Fitting a nanobody to the RNA binding protein YcfA

The surface this nanobody covers runs from the end of a helix, through a short turn and across neighbouring strands, with a second helix at its edge. It mixes charged side chains with exposed backbone. It belongs to YcfA, a putative RNA binding protein of the HicA-like mRNA interferase family from Methanomicrobiaceae. Everything said here about structures and binding is computed, not measured.

Target sequence: MPGRKPVSGETVIKILSKEYGFTVSGRSGSHVRLSKETPAGKVGTVVPLHRELKTGTLRGVLKLAKIDPDDFAQYL

Starting nanobody: QVQLVESGGGLVQPGRSLRLSCAASGYIASINVMAWYRQAPGKQRELVASITVRGYTEYADSVKGRFTISRDNGKNTVYLQMNSLKPEDTAVYYCNVNNGDYWGQGTQVTVSS

Here is the predicted structure of the unmutated complex.
Amino acid sequence: MPGRKPVSGETVIKILSKEYGFTVSGRSGSHVRLSKETPAGKVGTVVPLHRELKTGTLRGVLKLAKIDPDDFAQYL
Amino acid sequence: QVQLVESGGGLVQPGRSLRLSCAASGYIASINVMAWYRQAPGKQRELVASITVRGYTEYADSVKGRFTISRDNGKNTVYLQMNSLKPEDTAVYYCNVNNGDYWGQGTQVTVSS
């Protein structure tokens, strides 16, 4: 069976862009800001550019993005 | 250097349909999301519908069930099928890519008896 791989910030950004419609809106140091327009308003999040995101960090990214972690996990 | 050209607008009676098209051209590295906005006189531009490159869609509540967004990724083209049109749908319709700040001239949709 395949081993578990850490989730990188780059992978998270790619999924947010291709599956959830976010676009990079800025960068501050090693953190990338993403946002998207929705009919209910603008939604944003911040993704650290680490090769390996801690579980708590990923959870925070998804909470700000208003994404269900179980839904996100299907793309990992 | 992105160009957005909207088409398909017109004057129609309530209950009728229109299909809008928008082609994106110029330098485009990647188009991950395409969207339709509209702006009625005296109102702010509002997001009507969006679609991602993988096909995920979102709709404003006022158009759900009546409007359908679709895209042809090979042509960088987005469509809006507008059924059961109401006078409240009267607006200039604009397409948009990647949540960007580029806007074309738009296409006028007028729904009036």
């Amino acid at each position: 069976m395949p081993g578990r791989k850490p989730v990188s910030g780059e992978t998270v950004i790619k999924i947010l862009s291709k599956e959830y419609g976010f676009t990079v809106s800025g960068r501050s140091g090693s953190h990338v800001r993403l946002s998207k327009e929705t009919p209910a308003g603008k939604v944003g999040t911040v993704v650290p550019l680490h090769r390996e995101l801690k579980t708590g960090t990923l959870r925070g990214v998804l909470k700000l993005a208003k994404i269900d972690p179980d839904d996100f996990a299907q793309y990992l | 250097q992105v160009q957005l050209v909207e088409s398909g607008g017109g004057l129609v009676q309530p209950g009728r349909s229109l299909r809008l098209s928008c082609a994106a051209s110029g330098y485009i590295a990647s188009i991950n999301v395409m969207a339709w906005y509209r702006q009625a006189p005296g109102k702010q531009r509002e997001l009507v519908a969006s679609i991602t490159v993988r096909g995920y869609t979102e709709y404003a509540d006022s158009v759900k069930g009546r409007f359908t967004i679709s895209r042809d990724n090979g042509k960088n083209t987005v469509y809006l099928q507008m059924n059961s049109l109401k006078p409240e749908d009267t607006a200039v319709y604009y397409c948009n890519v990647n949540n960007g700040d580029y806007w074309g001239q738009g296409t006028q949709v007028t729904v009036s008896s």

Numbering is sequential along each chain and follows no antibody scheme. All mutations are in the binder, and each trial is made on, and compared with, the best version so far, called the working design.

What comes of S30→D/T52→S, when S30 in CDR1 has no lasting contact and T52 in CDR2 only brushes target residues K18 to G21? The variant ranks far better and becomes the working design. Binder S52 hydrogen bonds to the target's E19 backbone, binder R54 gains a backbone-to-backbone hydrogen bond with target K18, and D30 grazes that lysine. Losing a methyl group may let CDR2 settle against the helix end, though D30 could also contribute.

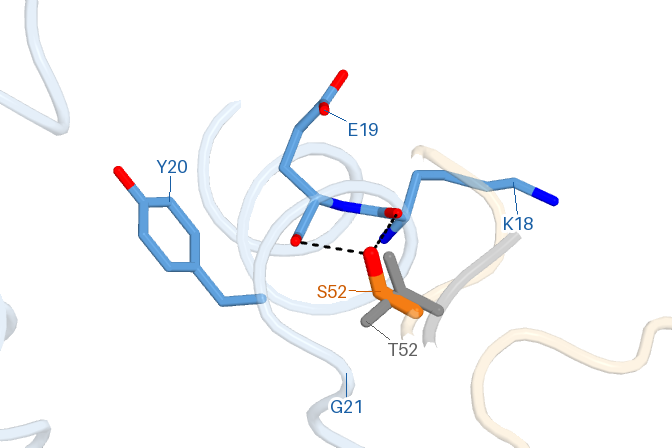
T52→S with target K18, E19, Y20 and G21, showing the old side chain in gray, the new in orange and the target in blue. In every panel, a dashed line is a polar contact in that particular model; only those that persist from model to model count as bonds in the text.

How does V53→K/Y56→R fare, given that V53 rests on target K18 and Y56 skims target E19, Y20 and K36? It ranks far worse, with no reliable binding pose predicted. A lysine beside target K18 may be repelled, but this pair alone cannot assign the cause.

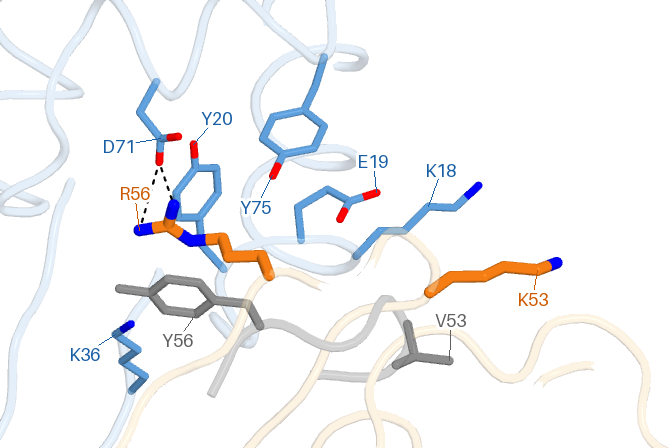
V53→K/Y56→R with target K18, E19, Y20, K36, D71 and Y75.

Binder N32 lies against target S17 and hydrogen bonds to K18, while binder S52 bonds to the target's E19 backbone. What does N32→D/S52→D do? The design ranks far worse and cannot be placed with confidence. One plausible cost is a carboxylate facing the backbone oxygens at the helix end.

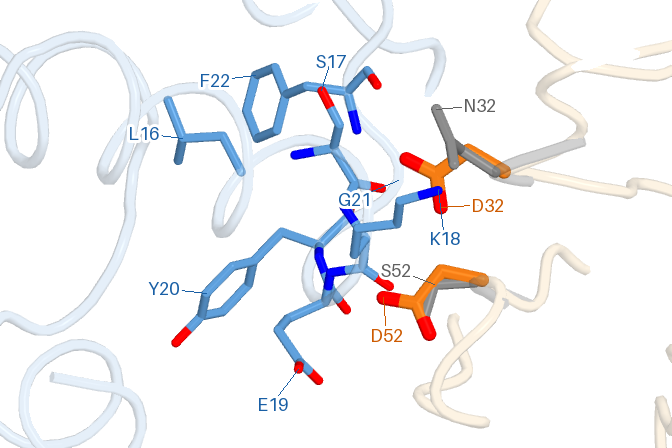
N32→D/S52→D with target residues L16 to F22.

What about V53→A/R54→Y, where V53 touches target K18 and R54 adds to its backbone bond by leaning on target K18 and E19? This ranks far worse, leaving the pose uncertain. Alanine offers less packing surface and tyrosine removes a positive charge near target E19, so either could be responsible.

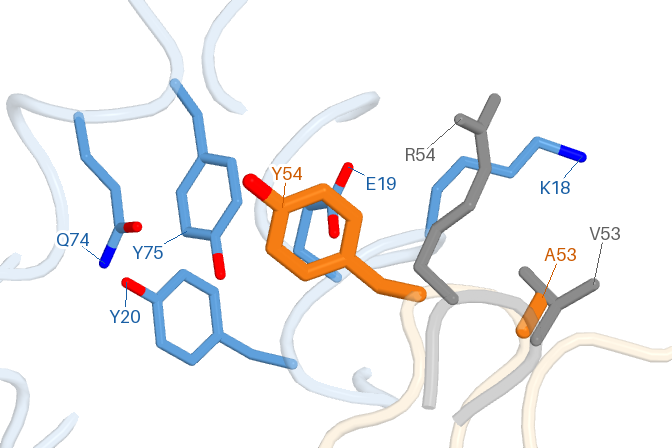
V53→A/R54→Y with target K18, E19, Y20, Q74 and Y75.

How does R54→Y/E58→D compare, changing that same arginine and a glutamate that forms a salt bridge with target K36 and touches T38? It too ranks far worse, without a dependable pose. Suspicion falls on the tyrosine shared with the previous trial, although it is not tested alone.

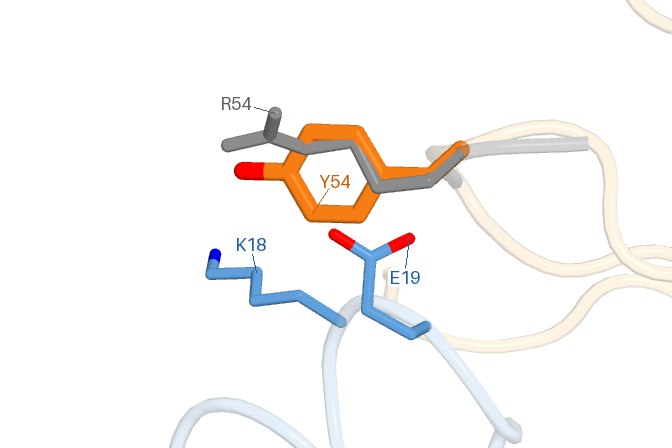
R54→Y with target K18 and E19.

In CDR3, N99 hydrogen bonds to target T23 and the backbone of G21 and E37, and lies against K36, the salt bridge partner of binder E58. What follows from E58→D/N99→D? The pair ranks far worse, and no convincing complex emerges. An asparagine side chain can donate hydrogen bonds whereas aspartate normally only accepts them, which could undo this network.

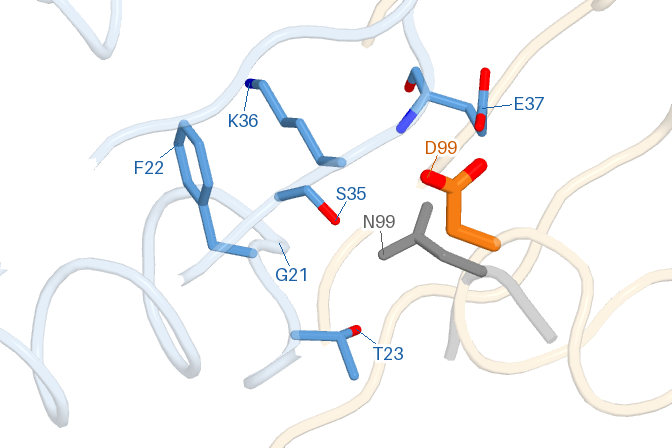
N99→D with target G21 to T23 and S35 to E37.

Where does R54→I/Y56→E lead, with R54 lying on target K18 and E19 and Y56 lightly meeting target E19, Y20 and K36? It ranks far worse, its placement unresolved. Removing a positive charge and adding a negative one probably suits the neighbourhood of target E19 poorly.

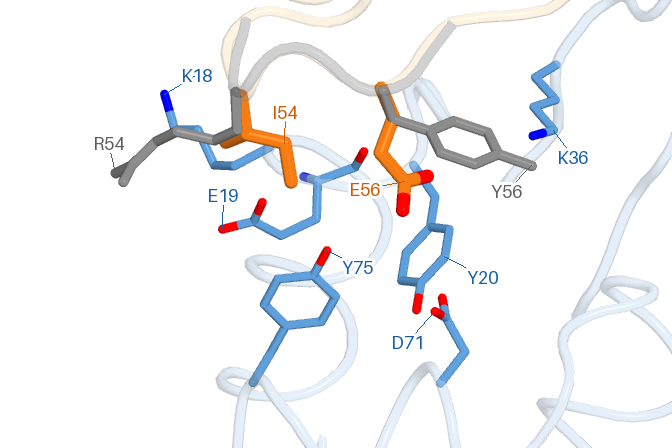
R54→I/Y56→E with target K18, E19, Y20, K36, D71 and Y75.

What happens with N32→L/Y56→R, which replaces the asparagine on target S17 and K18 and the same loosely engaged tyrosine? The result ranks better, and both mutations enter the working design. Binder L32 sits against target S17 and T23. Binder R56 lies along target E19 and Y20, forms a salt bridge with D71 and hydrogen bonds to Y75. Both the leucine's packing and the arginine's reach to the second helix may help. Since R56 is accommodated here, V53→K becomes the likelier problem in its earlier pairing.

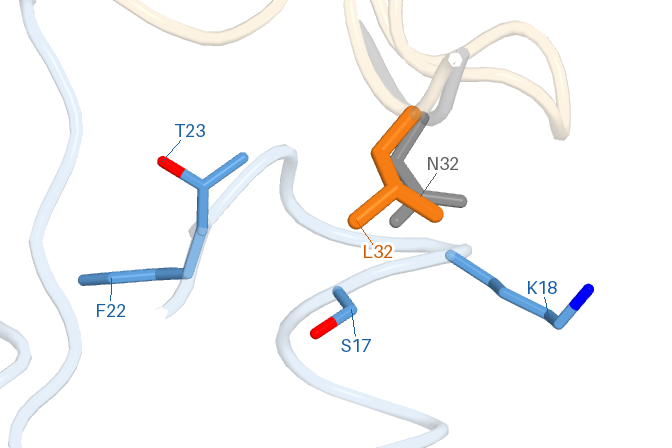
N32→L with target S17, K18, F22 and T23.

Binder L32 now touches target S17 and T23, and binder S52 bonds to the backbone of target K18 and E19. How does L32→I/S52→N turn out? It ranks far worse. I32 keeps the leucine's partners and adds target G21, but N52 bonds only to the target's E19 backbone. The binder also loses V33's contact with target G21, R54's backbone bond to target K18 and R56's packing against target E19. The larger asparagine may be pushing CDR2 out of position.

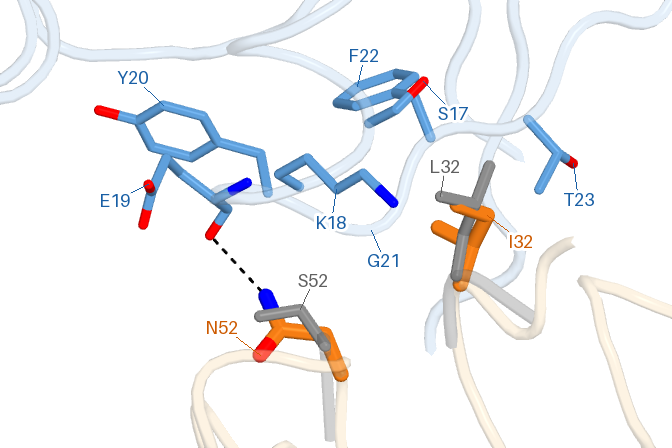
L32→I/S52→N with target residues S17 to T23.

What of S52→R/E58→D, which alters that backbone-binding serine and the glutamate paired with target K36? The variant ranks far worse and has no trustworthy pose. Arginine is probably too large for the space serine occupies.

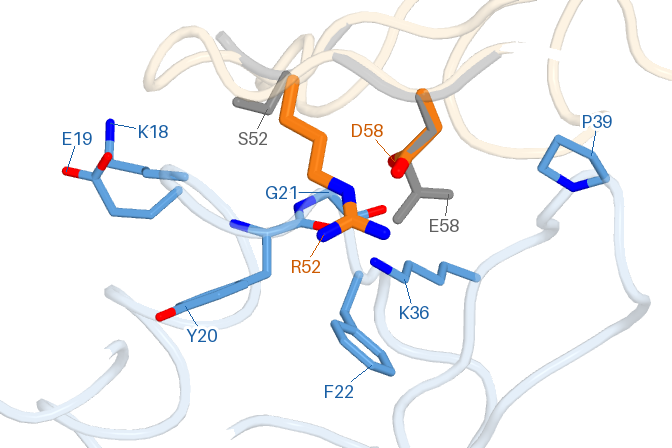
S52→R/E58→D with target K18 to F22, K36 and P39.

Binder V33 covers target G21, and binder R56 engages target E19, Y20, D71 and Y75. What is the effect of V33→A/R56→Y? It ranks far worse, with no clear docking arrangement. Tyrosine cannot keep the salt bridge, but earlier designs dock with Y56, so reduced packing over the glycine may matter too.

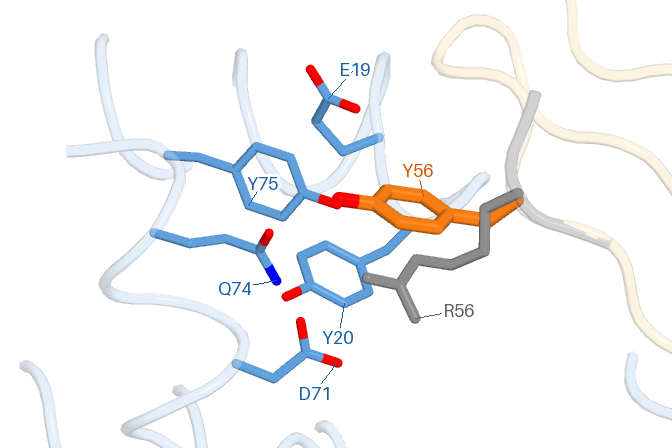
R56→Y with target E19, Y20, D71, Q74 and Y75.

How does CDR3 respond to N98→L/N99→Q, when N98 rests on target T23 and N99 bonds to target T23 and the backbone of G21, S35 and E37? The design ranks far worse, and its pose is in doubt. Glutamine keeps the amide, but its extra carbon may misalign the bonds. The leucine could also be at fault.

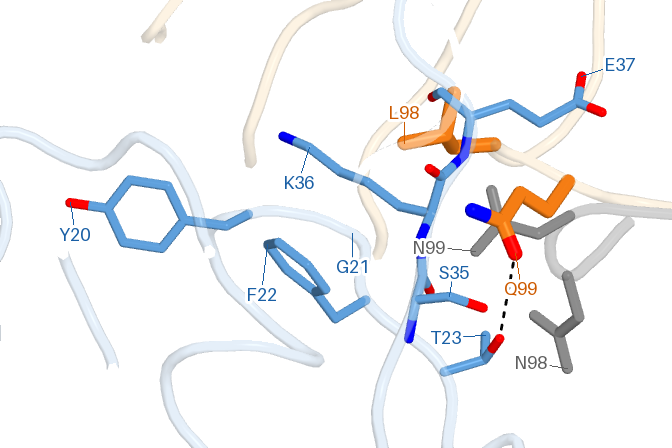
N98→L/N99→Q with target Y20 to T23 and S35 to E37.

What does V33→L/S52→N bring, replacing the valine over target G21 and the serine bonded to target K18 and E19? This pair ranks far worse and yields no credible placement. Both side chains grow where the binder approaches target backbone, which suggests crowding.

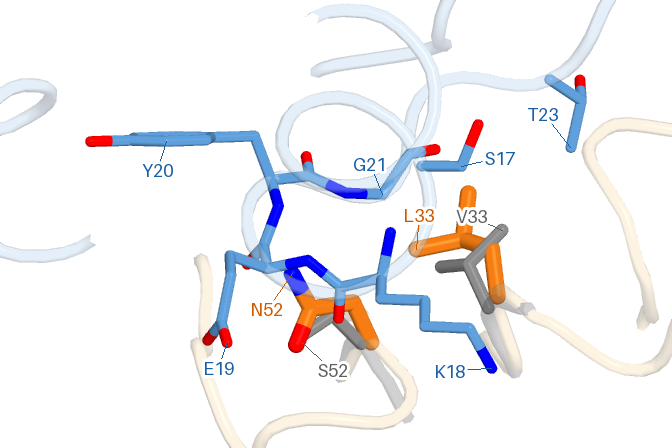
V33→L/S52→N with target S17 to G21 and T23.

And S52→Y/E58→F, which puts aromatic rings in place of that serine and the salt bridge partner of target K36? Again the variant ranks far worse, with no settled pose. A ring is unlikely to fit at position 52, and phenylalanine removes an acidic group near the target's lysine.

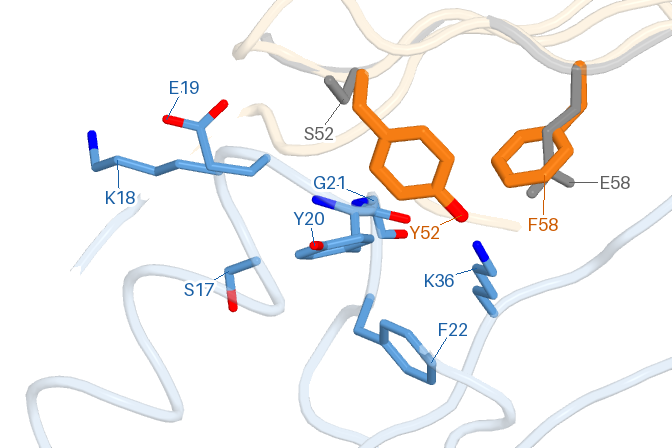
S52→Y/E58→F with target S17 to F22 and K36.

Binder V53 leans on target K18, while binder Y59 just reaches target P39. Where does V53→L/Y59→H land? It ranks about the same, so the working design is unchanged. L53 and H59 make the same contacts as their predecessors, suggesting some latitude at both positions.

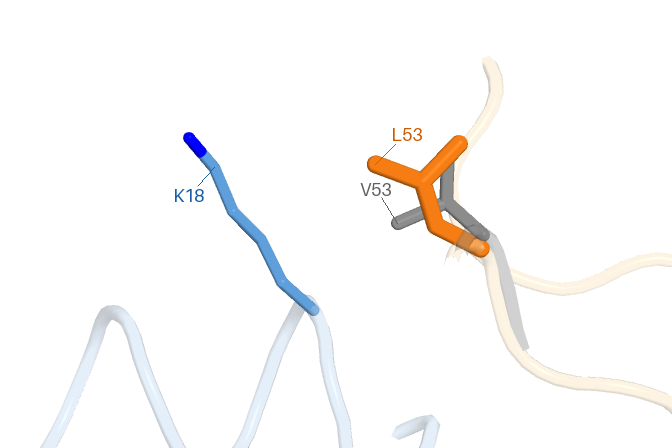
V53→L with target K18.

What results from Y59→I/N99→S, which changes that light contact with target P39 and the asparagine bonded to the target's turn and strands? It ranks far worse. I59 still grazes target P39, but S99 merely brushes target E37, and binder L32 leaves target S17 and T23. New contacts from binder R56 to the target's E19 backbone and from binder A60 to target P39 apparently do not compensate. Serine is probably too short to span the asparagine's network.

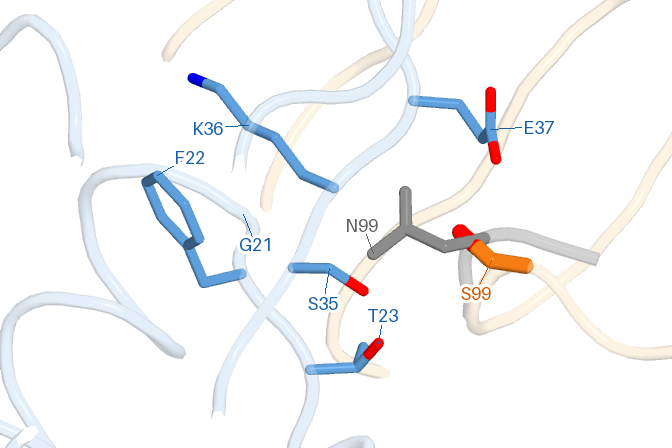
N99→S with target G21 to T23 and S35 to E37.

How does E58→D/D101→K perform, with E58 paired to target K36 and D101 in CDR3 making no persistent contact? It ranks better and becomes the working design. D58 gives up the salt bridge and rests on target P39, while K101 has no regular partner. Binder V53 and R56 gain hydrogen bonds to the backbone of target K18 and E19 respectively, though L32's packing on target S17 and R56's on target E19 are lost. A small shift in seating or the change in charge may help, but the contacts do not settle it. The earlier losses involving E58→D now seem more likely to stem from its companions.

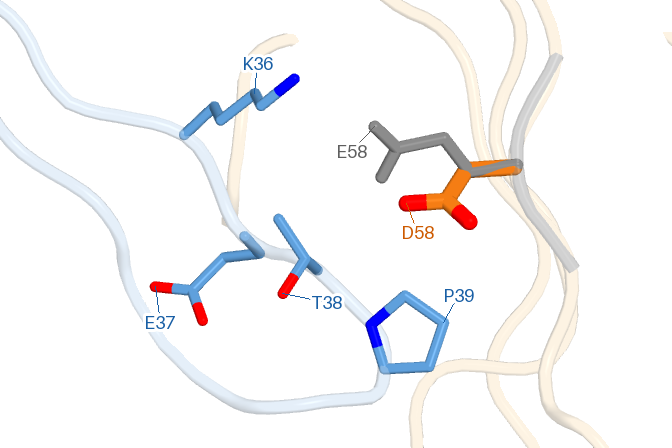
E58→D with target K36, E37, T38 and P39.

Binder R54 lies against target K18 and E19, with a backbone bond to the first and a salt bridge to the second, and binder Y59 skims target P39. What does R54→H/Y59→L change? The design ranks far worse. H54 keeps the packing and backbone bond but replaces the salt bridge with a hydrogen bond, and L59 remains marginal. Loss of arginine's charge is the likeliest reason, though an effect of L59 is not excluded.

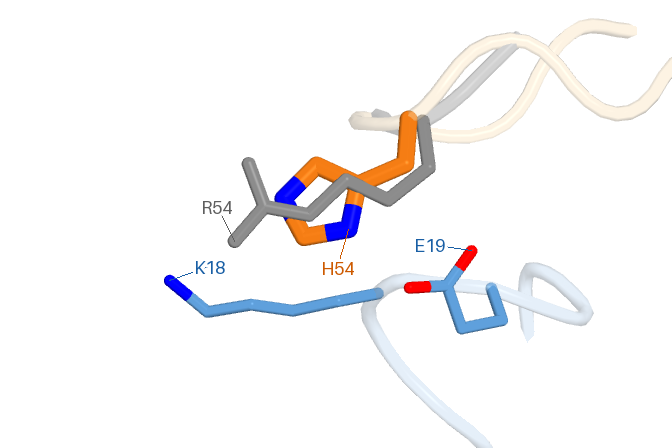
R54→H with target K18 and E19.

The best design overall carries S30→D/N32→L/T52→S/Y56→R/E58→D/D101→K. It ranks far better than the start, and its interface is predicted with confidence.

Final nanobody: QVQLVESGGGLVQPGRSLRLSCAASGYIADILVMAWYRQAPGKQRELVASISVRGRTDYADSVKGRFTISRDNGKNTVYLQMNSLKPEDTAVYYCNVNNGKYWGQGTQVTVSS

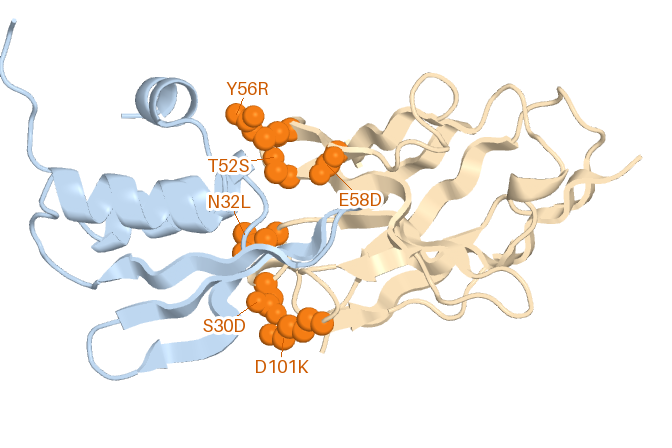
The whole final complex, with the target pale blue, the binder pale orange and side chains that differ from the start as orange spheres.

Against this target, the predictions favor a binder that hydrogen bonds to exposed backbone in two places. CDR2 meets the helix end at target K18 and E19 with a small serine at 52 and a nonpolar valine or leucine at 53, while CDR3 ties the turn to the strands with asparagine at 99. Arginines at binder positions 54 and 56 add salt bridges to target E19 and D71. Around them, binder L32 and N98 cover target T23, binder V33 covers target G21, and framework L47 lies along target E37 to P39. The salt bridge to target K36 appears dispensable, at least with binder D58 and K101 together.

The predictions disfavor anything larger than serine at 52, lysine or alanine at 53, loss of either arginine, resizing V33, and even close relatives of asparagine at 99. Because the mutations all come in pairs, each of these single-position preferences remains an inference.